# Tuning a nanobody against a DUF1876 protein

The target is a DUF1876 family protein from Nocardioidaceae: MSVTSVNSRHARLDVQLDGIRISRSPSDAARRDTEPVELVAWDDVTGASVERTAKGRAVVRIGVRGVQAPADHRDDRYAVKAGSDQTDDADVVAALVNDEVATRNRWRDLAGRDPSSADDVPAGI

The starting nanobody is: QVQLQESGGGLVQAGGSLRLSCAVSGIIFSRISGYWYRQAPGKQRELVAIIAISGDTNYADSAKGRFTISRDNTKNTVYLQMDNLKPEDTAVYYCNALFLLRDYWGQGTQVTVSS

A model of the two together, with the target as the first chain:
């Protein structure tokens, strides 16, 4: 029941305590102009969505603060296509990301009532 | 079926203490953050305390220094220790968990603090 990752031949997305780790083959990373391994810290994550390809595969797309997502997921450095056997897993992974974002928003609402406490959001929430 | 069951409320004198418990079943407890809310008569429900999956905690200003949220992953239970209680703490206290974009709520437990 602990589904925390999706992967395809060229890429993997892992939900971790400190953020979201995206790992890609060297060719896929080069095409998307990113490092082969990138950690997106939770403070930078705005949410997740799942889109379907024409062939019915699920693609998890991570929203990142200050970054406009490309229209085509194949150009998105924060998109990972799930294996054909992971269509349901993709929905669970996206929901886990969105749960964490929601928790961090509630945390900030408590701290944000005093501006000096807004920076106290702990890593890995 | 996800269930949250609160216990530990009651009547207590000002300055006293209570410990609320919230037993959680039907979800993977290690994957949720725990929350306590309260609602006093005629007021909106307000967030009181959060405990993250990591065990880190945060509190509303009205609770800081007096209330302690904790969790026991072996008992699938979230706690709220309330010390130095004041009449303005009188409210129904609700346990809440967020899991897979859904909020689950307990039925609430009444806390009444007499002067």
């Amino acid at each position: 029941m602990s589904v925390t990752s999706v992967n395809s031949r060229h890429a993997r997305l892992d939900v971790q305590l400190d953020g979201i780790r995206i790992s890609r083959s060297p060719s896929d990373a080069a095409r998307r102009d990113t490092e082969p391994v990138e950690l997106v810290a939770w403070d930078d994550v705005t949410g997740a969505s799942v889109e379907r390809t024409a062939k019915g595969r699920a693609v998890v797309r991570i929203g990142v603060r200050g970054v406009q997502a490309p229209a085509d997921h194949r150009d998105d450095r924060y998109a990972v296509k799930a294996g054909s056997d992971q269509t349901d897993d993709a929905d669970v992974v996206a929901a886990l990301v969105n749960d964490e974002v929601a928790t961090r928003n509630r945390w900030r609402d408590l701290a944000g009532r005093d501006p000096s406490s807004a920076d106290d959001v702990p890593a890995g929430i | 079926q996800v269930q949250l069951q609160e216990s530990g409320g009651g009547l207590v004198q000002a300055g006293g203490s209570l410990r609320l418990s919230c037993a959680v079943s039907g979800i993977i407890f290690s994957r949720i953050s725990g929350y306590w809310y309260r609602q006093a008569p005629g007021k909106q429900r307000e967030l009181v305390a959060i405990i993250a999956i990591s065990g880190d905690t945060n509190y509303a200003d009205s609770a800081k220094g007096r209330f302690t949220i904790s969790r026991d992953n072996t008992k699938n239970t979230v706690y709220l220790q309330m010390d130095n209680l004041k009449p303005e703490d009188t409210a129904v206290y609700y346990c809440n968990a967020l899991f897979l974009l859904r909020d689950y709520w307990g039925q609430g437990t009444q806390v009444t603090v007499s002067s």

The site is mainly a helical stretch of the target, running from hydrophobic A95 and L96, past polar D99, T103 and R106, to W107 and L110. The nanobody's CDR3 loop covers the first part and reaches R106, CDR1 meets the middle, and CDR2 lies against the far end.

All swaps are in the nanobody, which is numbered sequentially rather than by an antibody scheme. Nothing here is measured: every structure and binding effect is a computational prediction.

## 1. Positions 33 and 101

Problem: Does S to H at position 33, with L to I at position 101, raise binding?

Solution: It does, by prediction, and both swaps carry forward. In CDR1, H33 rests against target T103, which the smaller serine only grazes. In CDR3, I101 keeps target A95 and the backbone hydrogen bond to target D99, but lets go of N98. Binder R31 also gains a hydrogen bond to target S2. Histidine may fill a gap, though either swap could be responsible.

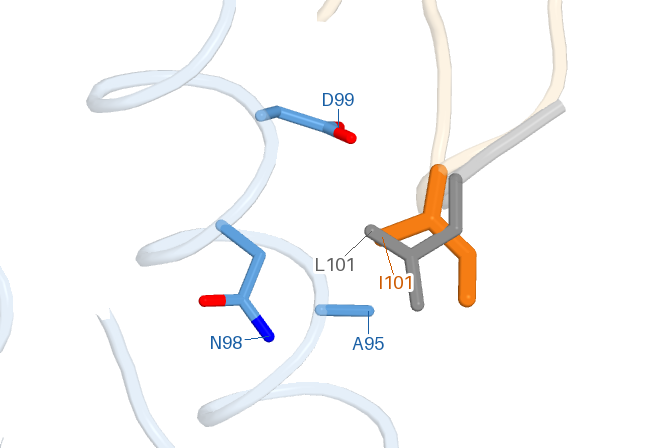
L to I at position 101, old side chain gray and new orange, with target A95, N98 and D99 in blue. Here and below, any dashes link polar atoms that lie close in one sampled model; a bond that most other predictions lack is treated as absent in the text.

## 2. Positions 98 and 101

Problem: Does L to K at position 98, with I to L at position 101, damage binding?

Solution: It does; predicted binding suffers badly, and the mutant cannot be placed reliably. Position 101 merely regains its starting residue, so suspicion falls on lysine. It replaces a leucine lying against target D99, and a nearby acid is no guarantee that a positive charge will fit.

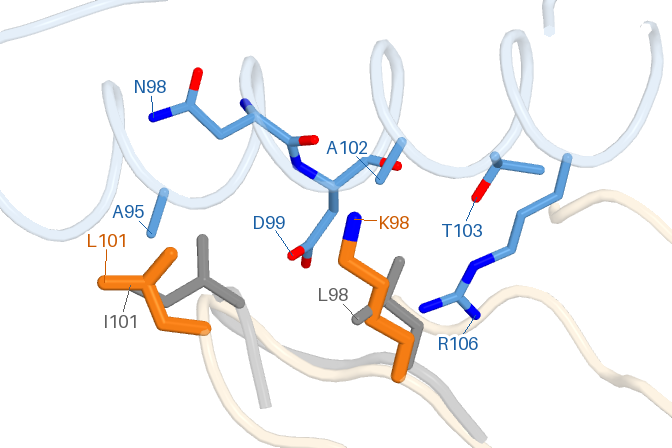
L to K at position 98 and I to L at position 101, laid onto the earlier pose near target A95, D99 and R106.

## 3. Positions 58 and 99

Problem: What word describes the effect of N to V at position 58 with F to D at position 99?

Solution: Decline, and the predicted drop is steep. Beforehand, binder N58 sits on target W107 and L110, while binder F99 brushes target D99. Afterwards, no convincing arrangement emerges. The new aspartate might repel the target's, but valine could share the blame.

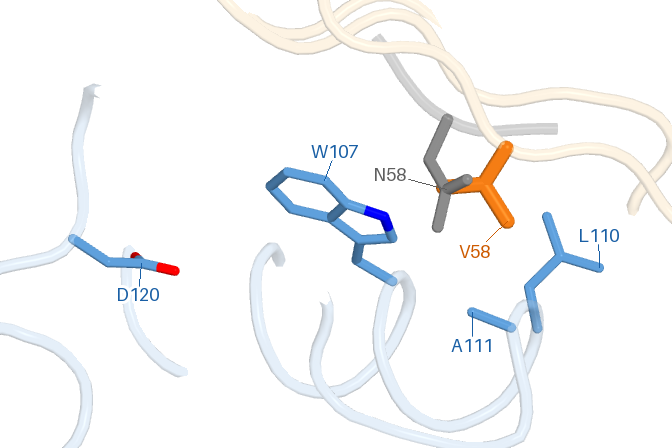
N to V at position 58, beside target W107 and L110.

## 4. Position 100

Problem: Against the best design so far, should L to Y at position 100 raise or lower binding?

Solution: Lower it, the prediction says. The backbone bond to target D99 survives, but the side chain trades target L96 for V92, and binder I101 slips from target A95 to N98. The larger ring seems to fit this hydrophobic patch less well.

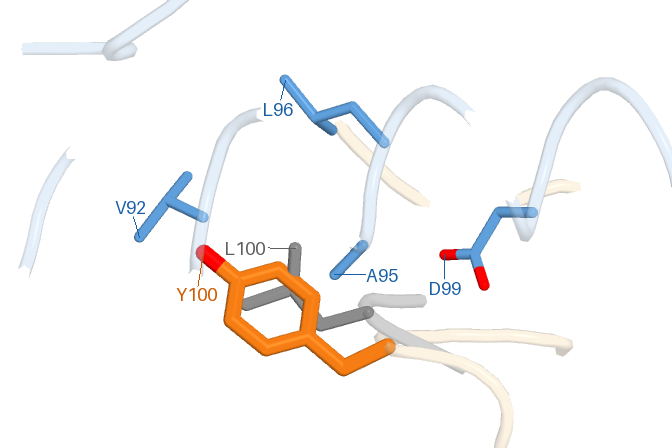
L to Y at position 100, with target V92, A95, L96 and D99.

## 5. Position 58

Problem: Is N to P at position 58 favourable or unfavourable?

Solution: Favourable in the model, making this the best design so far. Proline touches the same target residues, W107 and L110. Binder H33 picks up target E100, while binder R31 loses its bond to target S2. A compact, nonpolar ring may suit the tryptophan surface or steady CDR2.

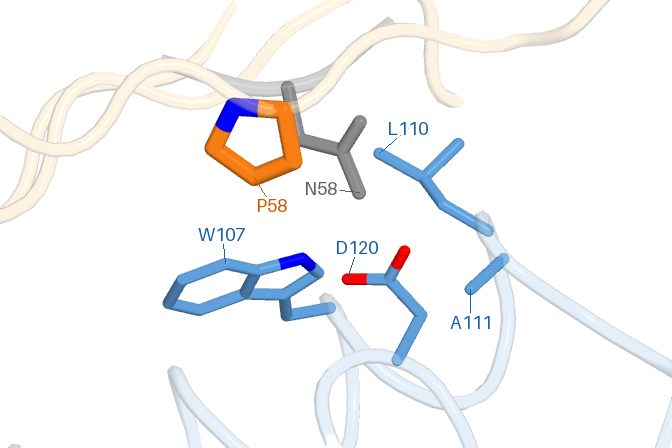
N to P at position 58, beside target W107 and L110.

## 6. Positions 56 and 103

Problem: Does D to Y at position 56, with D to W at position 103, improve binding?

Solution: It doesn't; computed binding falls sharply. Position 56 still meets target W107, but binder W103 can only lean on target R106, where aspartate forms a salt bridge. The nanobody shifts: its Y37 replaces Y35 in bonding to R106, and its I50 leaves target L110. The lost charge pair is a plausible cause.

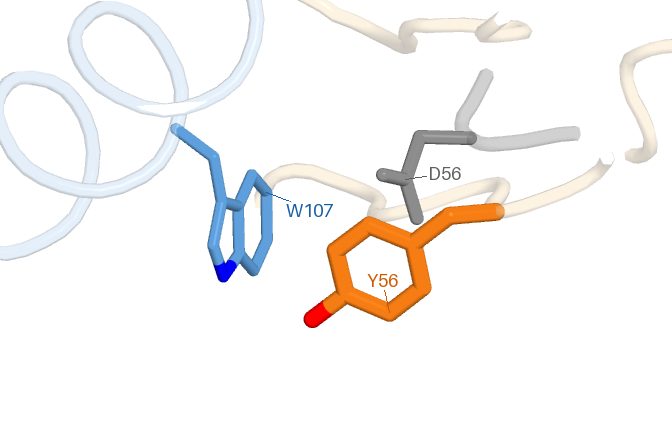
D to Y at position 56, against target W107.

## 7. Positions 28 and 99

Problem: Does I to P at position 28, with F to Y at position 99, harm binding?

Solution: It doesn't; predicted binding improves, and both swaps stay. Position 28 gives up its contact with target S2, while binder Y99 skims target S2 and L96 as well as D99. Such faint contacts don't explain the gain.

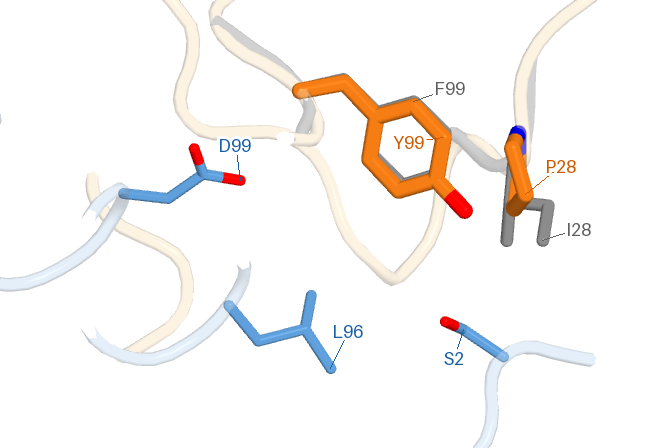
I to P at position 28 and F to Y at position 99, near target S2, L96 and D99.

## 8. Positions 35 and 50

Problem: What follows from Y to K at position 35 with I to L at position 50?

Solution: Collapse, as modelled, with no dependable placement. Binder Y35 normally hydrogen-bonds to target T103 and R106, and binder I50 nestles against target R106, W107 and L110. Lysine removes the ring and puts a positive charge near arginine, which probably hurts, though leucine's different branching may matter too.

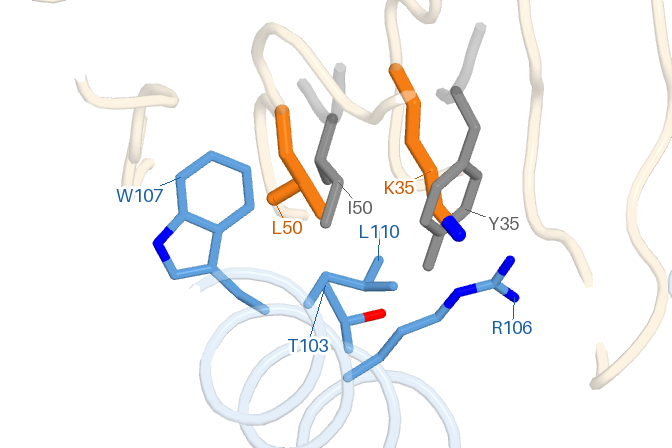
Y to K at position 35 and I to L at position 50, with target T103, R106, W107 and L110.

## 9. Position 103

Problem: Would D to E at position 103 strengthen or weaken the best design so far?

Solution: It is expected to weaken binding. The salt bridge to target R106 remains, so charge alone appears insufficient. Glutamate's extra carbon may make the geometry less comfortable.

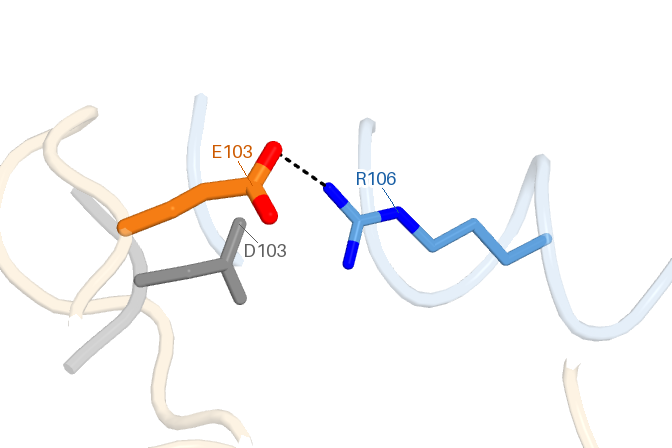
D to E at position 103, facing target R106.

## 10. Positions 33 and 96

Problem: Is H to T at position 33, with N to F at position 96, favourable or unfavourable?

Solution: Strongly unfavourable, by computation. Binder H33 spans target D99, E100 and T103 and hydrogen-bonds to E100; threonine reaches only T103. Binder F96 presses on target R106, which asparagine hardly touches. The nanobody moves and its D103 salt bridge breaks, perhaps through crowding.

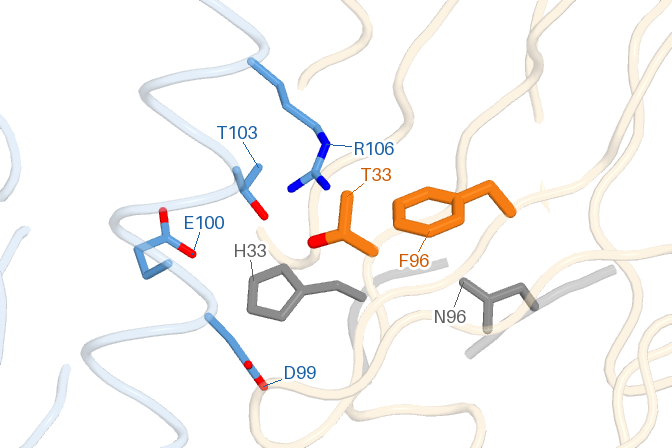
H to T at position 33 and N to F at position 96, with target D99, E100, T103 and R106.

## 11. Positions 35 and 58

Problem: Does Y to I at position 35, with P to R at position 58, raise binding?

Solution: It doesn't; predicted binding is much lower. Binder R58 reaches beyond target W107 to L110 and A111, and binder L47 and N96 gain contacts with target R106. But isoleucine cannot make tyrosine's hydrogen bonds to target T103 and R106, and binder H33 loses target D99 and E100. These central losses seem to outweigh the additions.

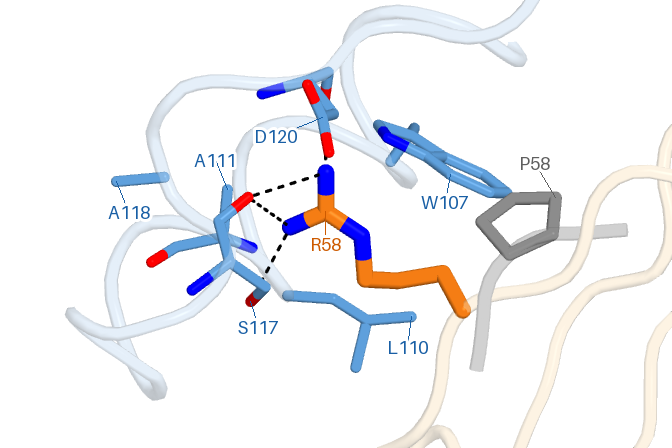
P to R at position 58, near target W107, L110 and A111.

## 12. Positions 59 and 99

Problem: Does Y to H at position 59, with Y to F at position 99, damage binding?

Solution: It does, severely, in the model. Both positions only graze the target, before and after, so the effect may be indirect. Binder H33 loses target D99 and E100, and binder Y35 loses its bond to target R106, although binder R31 bonds to target S2 again.

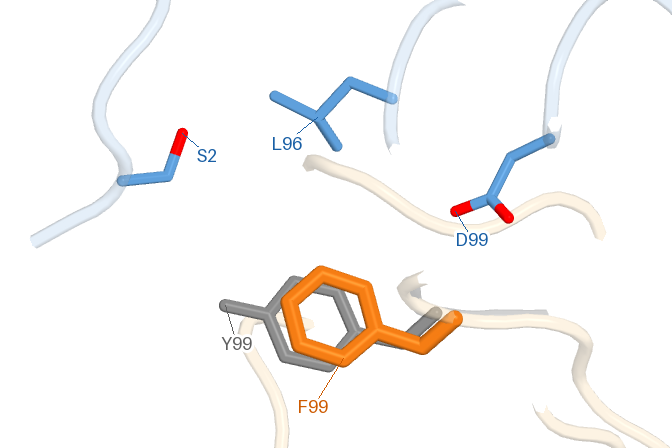
Y to F at position 99, near target S2, L96 and D99.

## 13. Position 100

Problem: Which word sums up L to I at position 100?

Solution: Decline is the prediction. Contacts with target A95 and L96 and the backbone bond to D99 all persist, so they offer no explanation. Leucine's exact shape may matter.

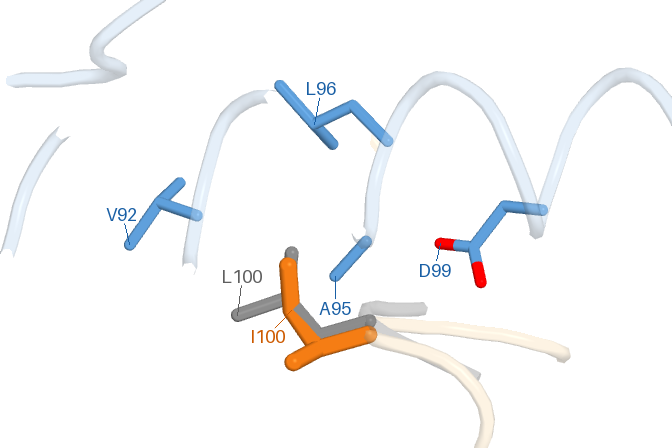
L to I at position 100, with target A95, L96 and D99.

## 14. Positions 99 and 100

Problem: Should Y to E at position 99, with L to W at position 100, raise or lower binding?

Solution: Lower it greatly, as computed. Binder W100 leaves target L96 for D91 and V92. The nanobody repositions, its I101 losing target A95 and its W105 meeting target P122. Bulk may again be the trouble, and binder E99 also brings a like charge near target D99.

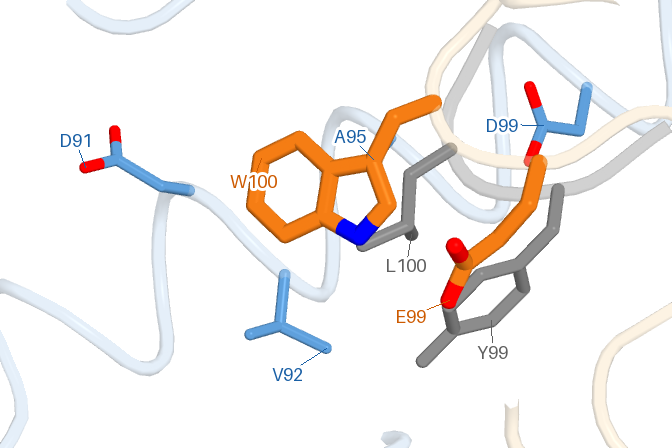
Y to E at position 99 and L to W at position 100, with the old binder laid onto the new pose near target D91, V92, A95 and D99.

## 15. Position 58

Problem: Is P to Y at position 58 favourable or unfavourable?

Solution: Very unfavourable, by prediction. Tyrosine still contacts target W107, but binder D56 no longer does. The big ring may disturb how CDR2 settles around the tryptophan.

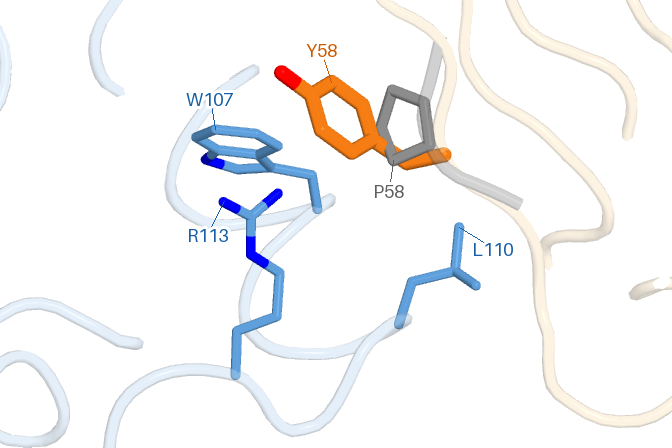
P to Y at position 58, beside target W107, L110 and R113.

## 16. Positions 59 and 98

Problem: Does Y to F at position 59, with L to F at position 98, increase binding?

Solution: It doesn't; modelled binding drops steeply. Position 59 stays peripheral, while binder F98 extends from target D99 to A102 and R106. The nanobody shifts and its D56 loses target W107, suggesting that the ring wedges the partners out of alignment, though neither swap is tested alone.

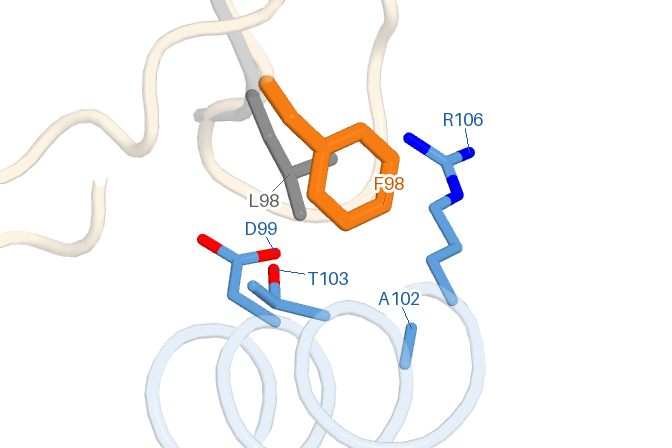
L to F at position 98, with target D99, A102, T103 and R106.

## 17. Position 103

Problem: Does D to Q at position 103 hurt binding?

Solution: It does; predicted binding suffers. Neutral glutamine cannot form the salt bridge and scarcely meets target R106, which likely accounts for the loss.

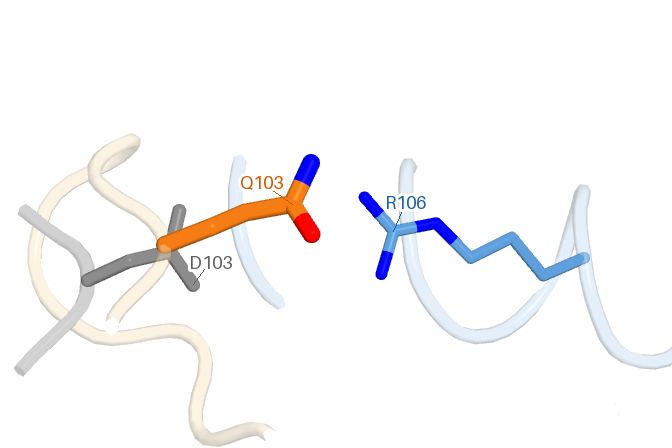
D to Q at position 103, facing target R106.

## What this target wants

The best design overall is: QVQLQESGGGLVQAGGSLRLSCAVSGIPFSRIHGYWYRQAPGKQRELVAIIAISGDTPYADSAKGRFTISRDNTKNTVYLQMDNLKPEDTAVYYCNALYLIRDYWGQGTQVTVSS

It carries P28, H33, P58, Y99 and I101, and is predicted to bind far better than the start.

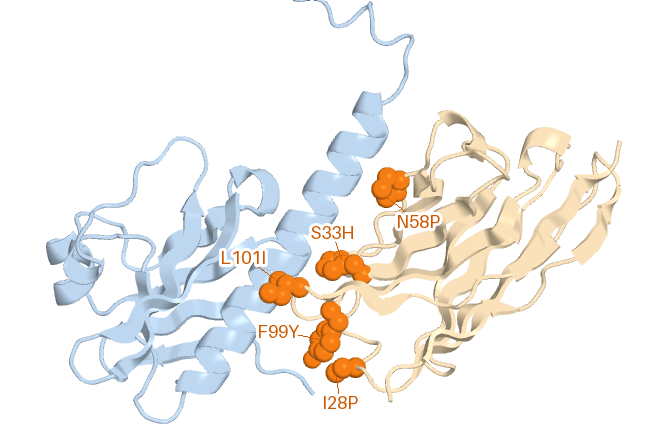
The final complex, target pale blue and binder pale orange, with side chains that differ from the start as orange spheres.

At the centre, the predictions favour precise polar partners: binder H33 bonding to target E100, Y35 bonding to target T103 and R106, and a short acid, D103, pairing with that same arginine. Both glutamate and glutamine fall short there.

On either side, they favour modest hydrophobic side chains. Binder L100 and I101 cover the target's A95 and L96 patch while their backbones bond to target D99, which binder L98 also touches. Binder L47, I50 and P58 cover the target's W107 and L110 end, helped by binder D56. Binder Y59 and Y99 look worth keeping despite their slight contacts.

The predictions argue against tyrosine at 58 and against tyrosine or isoleucine at 100. Less certainly, since these swaps come in pairs, they discourage replacing Y35, adding aromatic bulk at 96 or 98, and placing lysine at 98 or an acid at 99.